The target is threonylcarbamoyl-AMP synthase from Pseudomonas putida: MVSSFRVQQAAREIRAGAVIAYPTEAVWGLGCDPWNEDAVYRLLALKSRPVDKGLILIADNIRQFDFLFEDFPEDWIDRMGSTWPGPNTWLVPHQDLLPEWVTGQHDTVALRVSDHPVVRELCALVGPLISTSCNPGGRPAAKTRLRVEQYFHGQLDLVLGGALGGRKNPSVIRNLATGEVVRPG

The starting binder is a nanobody of 119 residues: EVQLVESGGGLVKPGGSLRLSCAASGFTSSTYPMAWFRQAPGKEREFVSKIHRSGSTDYADSVKGRFTISRDNAKNSLYLQMNSLRAEDTAVYYCARPEFSSSGRQLIWGQGTLVTVSS

Predicted complex (target, then binder):
């Protein structure tokens, strides 16, 4: 179990622009402050990931995304809320309210409210985080802390310890406006 | 330092045309949505036109069909072509870009350029 002290340390590092690894439900995640351009580009460089592809935002609760939901129909908010916290990622119109280094070339942004206790505690302290699998491009997602360290060999600012959440599969991805399943779970 | 500098304003007769320019510096304008607003004397600043990162455009109803927003990525500049000008188009015109943060979106403004439509 990761201590609250360790999570608070990670929160301070994120606010300072750190790129960190942390456990999630199925795989280790790589994350940083989505509002910090330098941090996001460092994260992308570690993954050899083009900015065009966009990134996922992960949060403790749906209200942390309220700034994106202005003028949304109530049933859209209910739809997301009925699946969260949980293994559902929604592609949500960002309405130009997020920077390019988060959204990439897409008109939508991928959002998820996690049920993982480490992720939830961390996001409760810092707000939504960038989330992506903790691996360089072309490599399998890390499922152990050792693999994280092997992949990045001291290049991360912090590796927050903890256990994965026991899920085997990545989240389902759905388009909010159309209802289309983009990736089955 | 982010700067937006508008130019091209002036006095023009009704029915005439003007082209406003907004020179951007300190950032790459093509990676942001960009907008024009205007403020007539004694009125609130109002939306005129927006160009999205995708290149798609939006216009206020009062200017639709008469004004065209565009940008030139090579010159890092935003433009507003204003045709069929009317007295009610008289205003200070402002170029704007969003500033993103966790506390919400704020707009960065230029200093404005005055357009006067008068016979």
């Amino acid at each position: 179990m990761v201590s609250s002290f360790r999570v608070q340390q990670a929160a301070r590092e994120i606010r300072a622009g750190a790129v960190i690894a942390y456990p999630t439900e199925a795989v280790w995640g790589l994350g940083c402050d989505p509002w910090n351009e330098d941090a996001v580009y460092r994260l992308l460089a570690l993954k050899s990931r083009p900015v065009d592809k966009g990134l996922i935002l992960i949060a403790d609760n749906i209200r942390q995304f309220d700034f994106l939901f202005e003028d949304f129909p109530e049933d859209w908010i209910d739809r997301m809320g009925s699946t969260w916290p949980g293994p559902n990622t929604w592609l949500v119109p960002h309405q130009d309210l997020l920077p390019e280094w988060v959204t990439g070339q897409h008109d939508t942004v991928a959002l998820r409210v996690s049920d993982h206790p480490v992720v939830r505690e961390l996001c409760a302290l810092v707000g939504p985080l960038i989330s992506t699998s903790c691996n360089p491009g072309g490599r399998p997602a890390a499922k152990t802390r050792l693999r994280v360290e092997q992949y990045f060999h001291g290049q991360l600012d912090l590796v927050l310890g903890g256990a994965l959440g026991g899920r085997k599969n990545p989240s389902v991805i759905r388009n909010l406006a159309t209802g289309e399943v983009v990736r089955p779970g | 330092e982010v700067q937006l500098v508008e130019s091209g304003g002036g006095l023009v007769k009704p029915g005439g045309s003007l082209r406003l320019s907004c020179a951007a510096s300190g950032f790459t304008s093509s990676t942001y949505p960009m907008a024009w607003f205007r403020q007539a004397p004694g009125k609130e600043r109002e939306f005129v036109s927006k160009i999205h990162r995708s290149g798609s455009t939006d216009y206020a109803d009062s200017v639709k069909g008469r004004f065209t927003i565009s940008r030139d990525n090579a010159k890092n500049s935003l433009y507003l072509q204003m045709n069929s000008l009317r007295a009610e188009d008289t205003a200070v015109y402002y170029c704007a870009r969003p500033e993103f943060s966790s506390s919400g979106r704020q707009l960065i403004w230029g200093q404005g350029t005055l357009v006067t439509v008068s016979s």

The site on the target spans helices and loops. It offers hydrophobic surface at W35, Y41, L97, L98, P99 and W101, mixed with the acidic side chains of D33, E37, D96 and E100. All effects on binding are estimated from computed structures, and none has been tested in the lab.

Each candidate is built on the template, the best design so far, by substitutions in the nanobody's binding loops, CDR1 to CDR3. Numbering is sequential along each chain and follows no antibody scheme.

## Candidate 1: three changes in CDR3

Q: The starting binder has no reliable placement on the target, so its contacts are unknown. Would you say P98S+E99R+S101T pushes its affinity up or down?

A: Down, by the prediction. The placement stays uncertain. Removing a rigid proline, reversing a charge and adding a branched side chain could each matter, and this candidate cannot separate them.

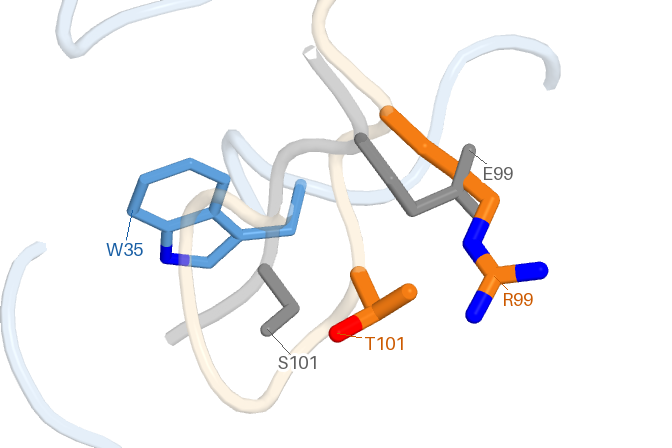
S101T and E99R are shown with target W35, with old side chains in gray, new ones in orange and target residues in blue. Dashes in these pictures mark polar contacts in a single prediction; a bond that most other predictions lack is treated as absent in the text.

## Candidate 2: valine at 101

Q: S101V trades a small polar CDR3 residue, with no known partner, for a branched hydrophobic one. What is the verdict?

A: Neutral, as modelled. The binder still has no dependable orientation, so there are no contacts to interpret, and serine stays.

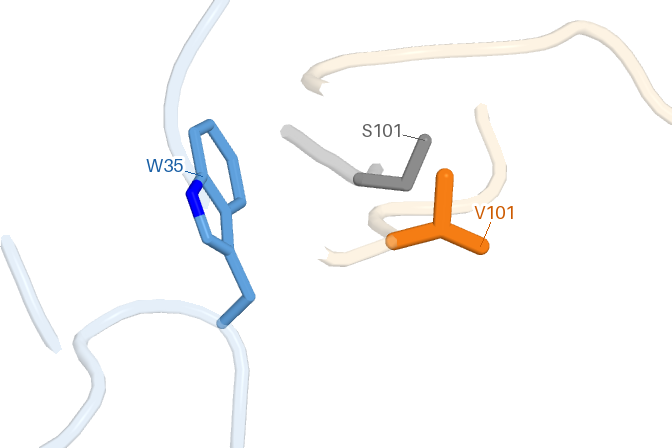
S101V is shown with target W35.

## Candidate 3: threonine at 101

Q: If S101T, at that same serine, were the only difference from the template, would binding remain the same?

A: No, it is predicted to decrease. Threonine is shaped much like the tolerated valine, so branching alone seems an unlikely cause. With the complex still uncertain, the reason is open.

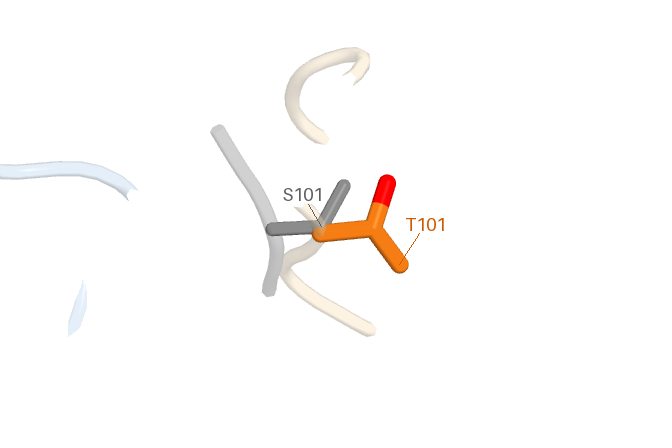
S101T is shown with the old binder laid onto the new pose and no target residue near enough to draw.

## Candidate 4: asparagine at 52

Q: H52N replaces a CDR2 histidine, whose contacts are also unknown, with a smaller amide. Does it make the binder less effective?

A: Yes, less effective in the prediction. No trustworthy arrangement of the two proteins emerges to explain why.

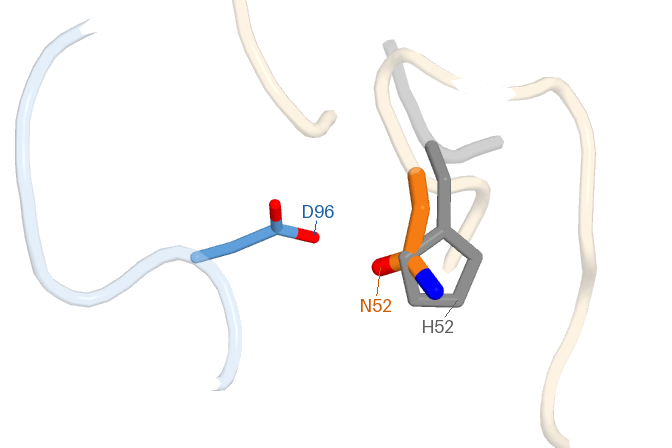
H52N is shown with target D96.

## Candidate 5: serine at 106

Q: Q106S shortens a polar CDR3 side chain with no established partner. Good or bad for binding?

A: Bad, as computed. Again there are no reliable contacts to account for it, and the starting sequence remains the template.

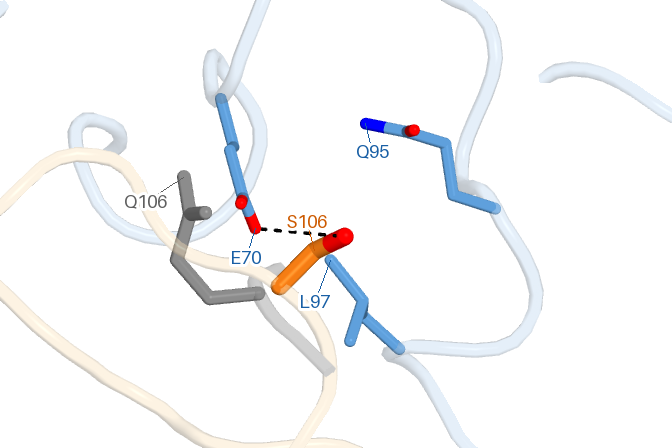
Q106S is shown with target E70, Q95 and L97, with the old binder laid onto the new pose.

## Candidate 6: arginine at 102

Q: S102R puts a long, positive side chain in place of another CDR3 serine of unknown role. Do you expect affinity to go up or down?

A: Up, in the prediction, and the binder now settles into a credible position. R102 forms a salt bridge with target D33, lies against W35 and hydrogen bonds to the backbone of V126. Arginine probably suits this spot because its flat, charged tip can pair with an acid and donate to a backbone carbonyl while the side chain rests on an aromatic ring. S102R joins the template.

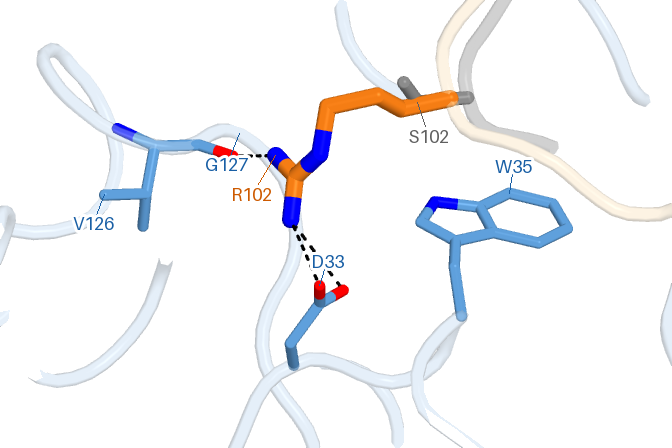
S102R is shown with target D33, W35, V126 and G127.

## Candidate 7: leucine at 53

Q: In CDR2, R53 makes a salt bridge with target D96 and hydrogen bonds to T103 and the L98 backbone. What is the verdict on R53L?

A: Detrimental, as modelled. L53 rests on target E100 and hydrogen bonds to it through its own backbone. The binder shifts: its P33 and H52 leave target D96, while its T31, Y32 and P33 pick up E37, W101 and E100, respectively. With so much both gained and lost, the contacts do not single out a cause.

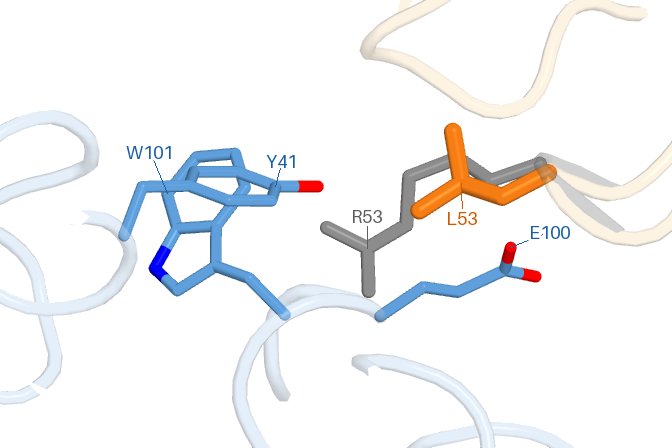
R53L is shown with target Y41, E100 and W101, with the old binder laid onto the new pose.

## Candidate 8: tyrosine at 100

Q: F100, in CDR3, nestles against target W35, L97, L98 and P99. With F100Y as the only change, would binding stay the same?

A: Yes, it is expected to stay about the same. Y100 gives up W35 but keeps the other partners, which suggests that either ring can cover this patch. The binder moves, so that its P33 and H52 lose target D96, its T31 and Y32 hydrogen bond to E37, and Y32 meets W101. The template keeps F100.

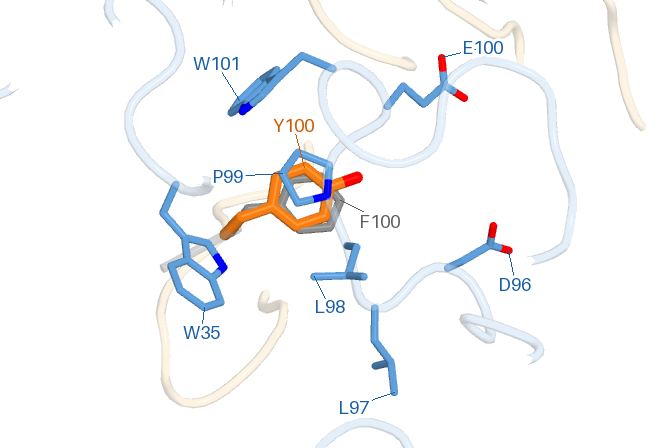
F100Y is shown with target W35 and the stretch from D96 to W101.

## Candidate 9: valine at 100

Q: F100V removes the ring from that same hydrophobic patch. Does this leave the binder less effective?

A: Yes, predicted binding weakens, and the binder can no longer be placed with confidence. Valine is hydrophobic too, but probably too short to span the surface that a ring covers.

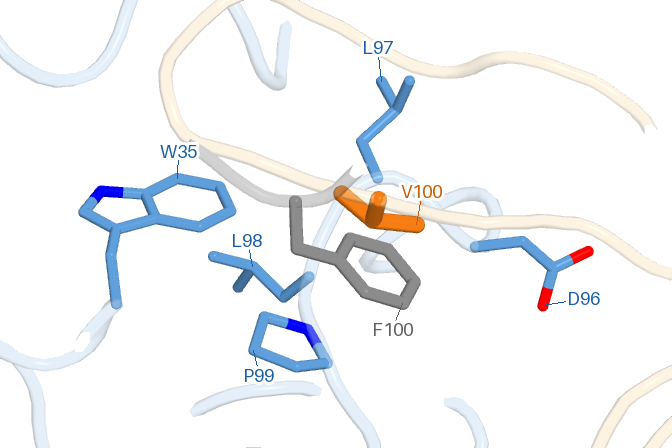
F100V is shown with target W35, D96, L97, L98 and P99.

## Candidate 10: threonine at 53

Q: R53T takes away the arginine that reaches target D96, L98 and T103. Good or bad for binding?

A: Neither, as computed. T53 sits against target E100. Binder P33 moves from target D96 to E100 and H52 loses its packing on D96, while binder Y32 gains W101 and R105 hydrogen bonds to the D96 backbone. The salt bridge from position 53 thus looks dispensable, perhaps because other contacts can compensate. The template is unchanged.

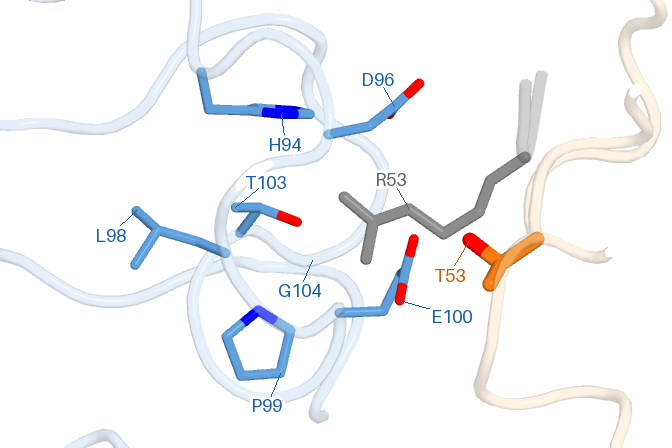
R53T is shown with target residues including D96, L98, E100 and T103.

## Candidate 11: changes in CDR1 and CDR3

Q: Binder T31, in CDR1, touches target E100, while F100 covers the hydrophobic patch and R102 holds D33, W35 and V126. Which way would you guess T31N+F100M+R102F moves affinity?

A: Down, and the predicted drop is large. The complex loses its clear arrangement. Losing the arginine's salt bridge and the ring at 100 are both plausible causes, but no substitution is isolated here.

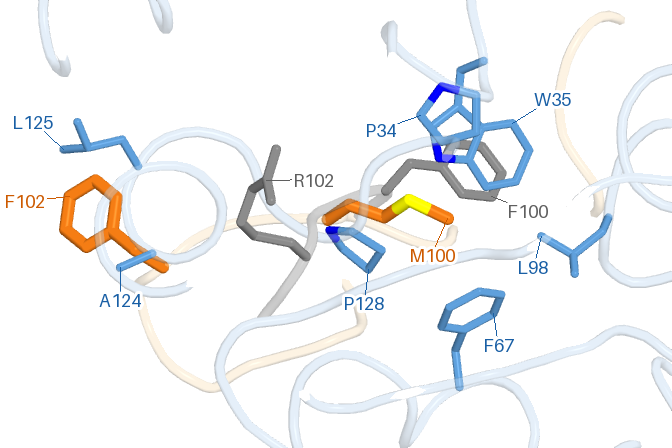
F100M and R102F are shown with target residues including W35, F67, L98 and P128, with the old binder laid onto the new pose.

## Candidate 12: glycine at 32

Q: Y32, in CDR1, only grazes target W101. Your verdict on Y32G?

A: Detrimental, in the prediction. G32 just brushes target E100, and binder T28 and S29 gain contact with E37 and E100, respectively. Farther away, binder R53 loses its bonds to D96 and L98, and R102 comes off W35. Glycine may loosen CDR1 enough to disturb how the other loops sit.

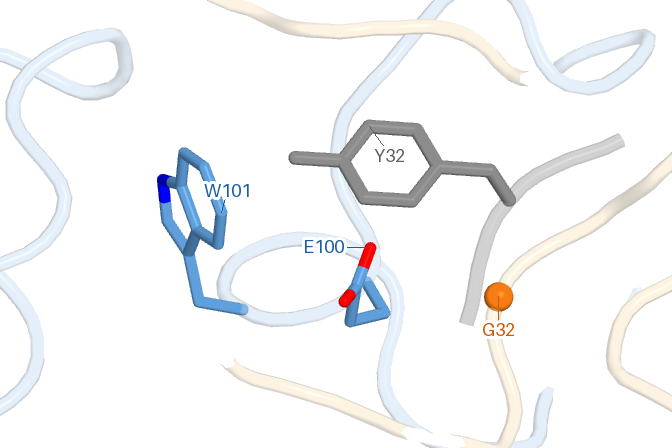
Y32G is shown with target E100 and W101.

## Candidate 13: aromatics in all three loops

Q: Binder Y32 skims target W101, R53 bonds to D96, L98 and T103, and F100 lies on W35 and L97 to P99. Would binding remain the same with Y32W+R53F+F100Y?

A: No, it is predicted to increase. W32 hydrogen bonds to target E37 and presses against both E37 and W101. F53 fits among target V51, D52, E100, G104 and Q105, with its backbone bonded to E100, and Y100 covers L97 to P99. As the binder shifts, its P33 and H52 trade target D96 for E100, and its T31 hydrogen bonds to E37.

The rings at 32 and 53 may fill out this new arrangement. F100Y was neutral alone, but no single substitution can take the credit, and all three enter the template.

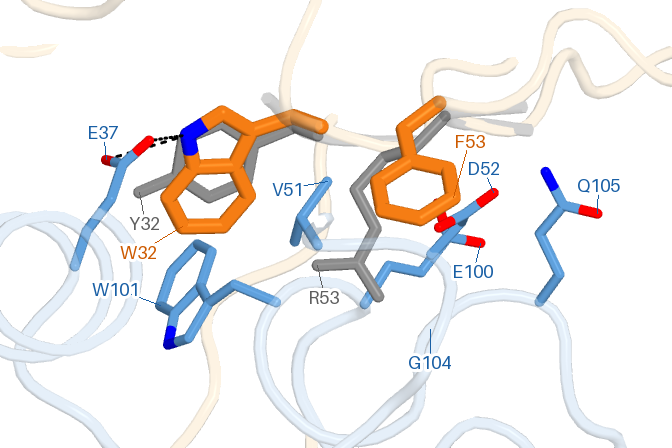
R53F and Y32W are shown with target E37, V51, D52, E100, W101, G104 and Q105, with the old binder laid onto the new pose.

## Candidate 14: histidine at 31

Q: Binder T31 now hydrogen bonds to target E37. Does T31H make the binder less effective?

A: No, far more effective, as modelled. H31 keeps a hydrogen bond to target E37 and adds packing against E37 and Y41, although binder W32 stops packing on E37. Histidine likely works because it preserves the polar link while bringing a ring within reach of the tyrosine. T31H is carried forward.

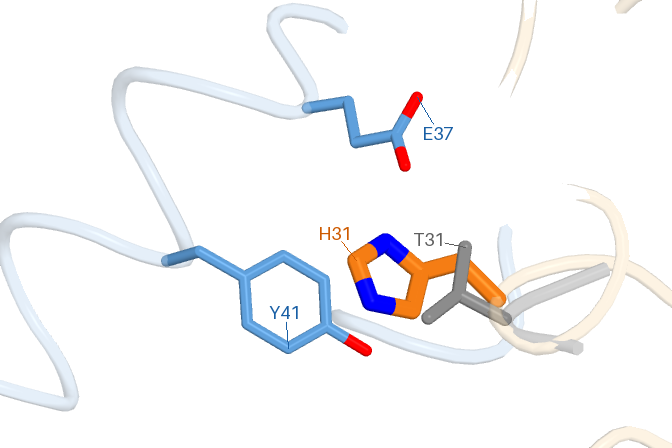
T31H is shown with target E37 and Y41.

## Candidate 15: serine at 33

Q: P33, in CDR1, leans on target E100. Is P33S good or bad for binding?

A: Bad, by a large predicted margin, and the binder's position becomes uncertain. Beyond its own contact, proline restricts the backbone, so it may hold the neighbouring H31 and W32 in place.

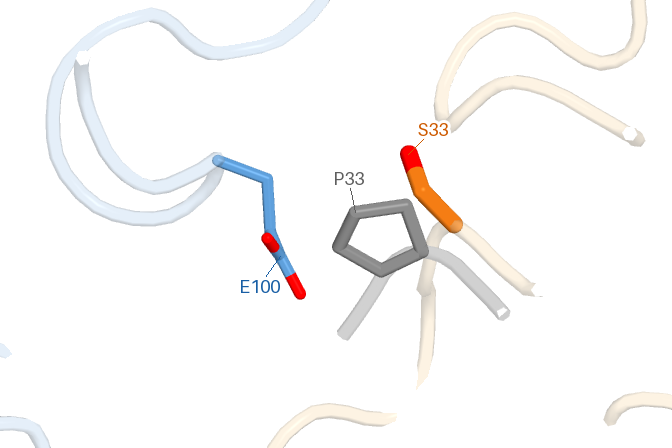
P33S is shown with target E100.

## Candidate 16: tryptophan at 100

Q: Binder Y100 covers target L97, L98 and P99. In your view, does Y100W raise or lower affinity?

A: Neither, it seems from the prediction. W100 keeps those partners, reaches target W101 and hydrogen bonds to the backbones of D96 and L98. Binder W32 regains its packing on E37, but F53 loses target Q105 and binder R105 loses its bond to D96. The gains and losses may cancel, and Y100 stays.

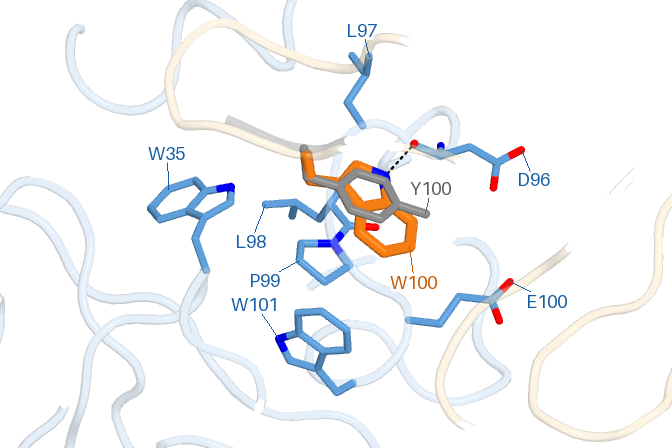
Y100W is shown with target W35 and the stretch from D96 to W101.

## Candidate 17: changes at 31, 52 and 102

Q: Binder H31 engages target E37 and Y41, H52 hydrogen bonds to E100, and R102 holds D33, W35 and V126. What is the verdict on H31Y+H52E+R102M?

A: Strongly detrimental, as computed, with no reliable placement left. H52E puts a negative charge near target E100, and R102M removes the positive partner of D33. Either could hurt on this acidic surface, though their effects cannot be separated from each other or from H31Y.

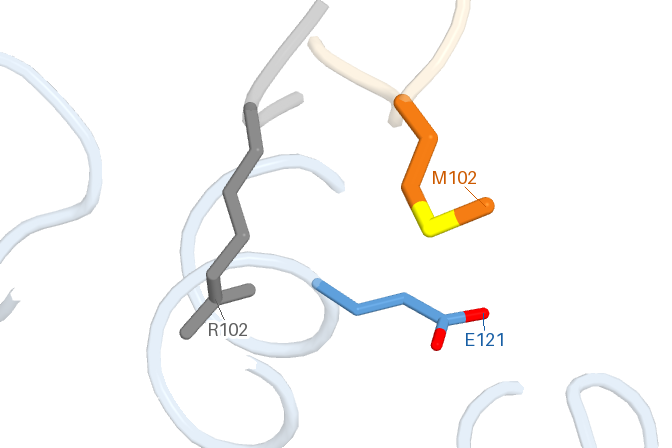
R102M is shown with target E121, with the old binder laid onto the new pose.

## What this target wants

The best design is candidate 14, which carries T31H+Y32W+R53F+F100Y+S102R. It is predicted to bind far better than the start, with moderate confidence in the modelled interface.

Its sequence is: EVQLVESGGGLVKPGGSLRLSCAASGFTSSHWPMAWFRQAPGKEREFVSKIHFSGSTDYADSVKGRFTISRDNAKNSLYLQMNSLRAEDTAVYYCARPEYSRSGRQLIWGQGTLVTVSS

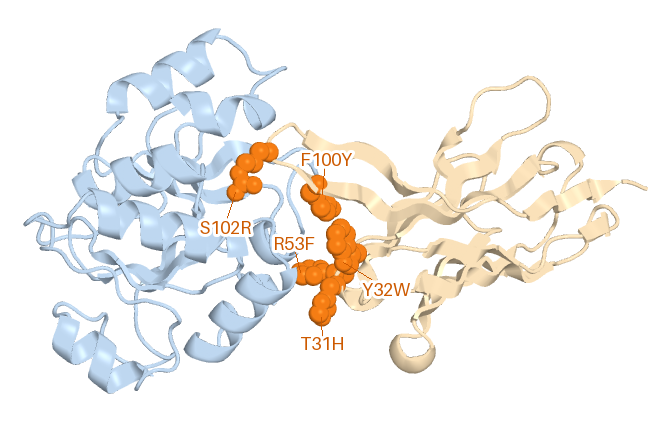
The whole final complex is shown with the target in pale blue, the binder in pale orange and the side chains that differ from the start as orange spheres.

In CDR3, the predictions favor arginine at 102, beside target D33 and W35, and an aromatic ring at 100 over target L97 to P99. Phenylalanine and tryptophan each fare about as well as tyrosine there. In CDR1, they favor histidine at 31 against target E37 and Y41, and proline at 33 against E100.

Tryptophan at 32, on target E37 and W101, and phenylalanine at 53, between V51 and Q105, are favored as part of a combination. Around them, binder K50 and R105 engage target D96, H52 bonds to E100, S54 touches Q105, and the backbone of S101 bonds to W35.

The predictions argue against valine at 100, glycine at 32, serine at 33 and leucine at 53, and against the tested combinations that remove R102. H52N, S101T and Q106S also fare poorly, at least in the starting binder. Overall, they favor rings over the target's hydrophobic patches, with hydrogen bond donors and well-placed positive charge facing its acids.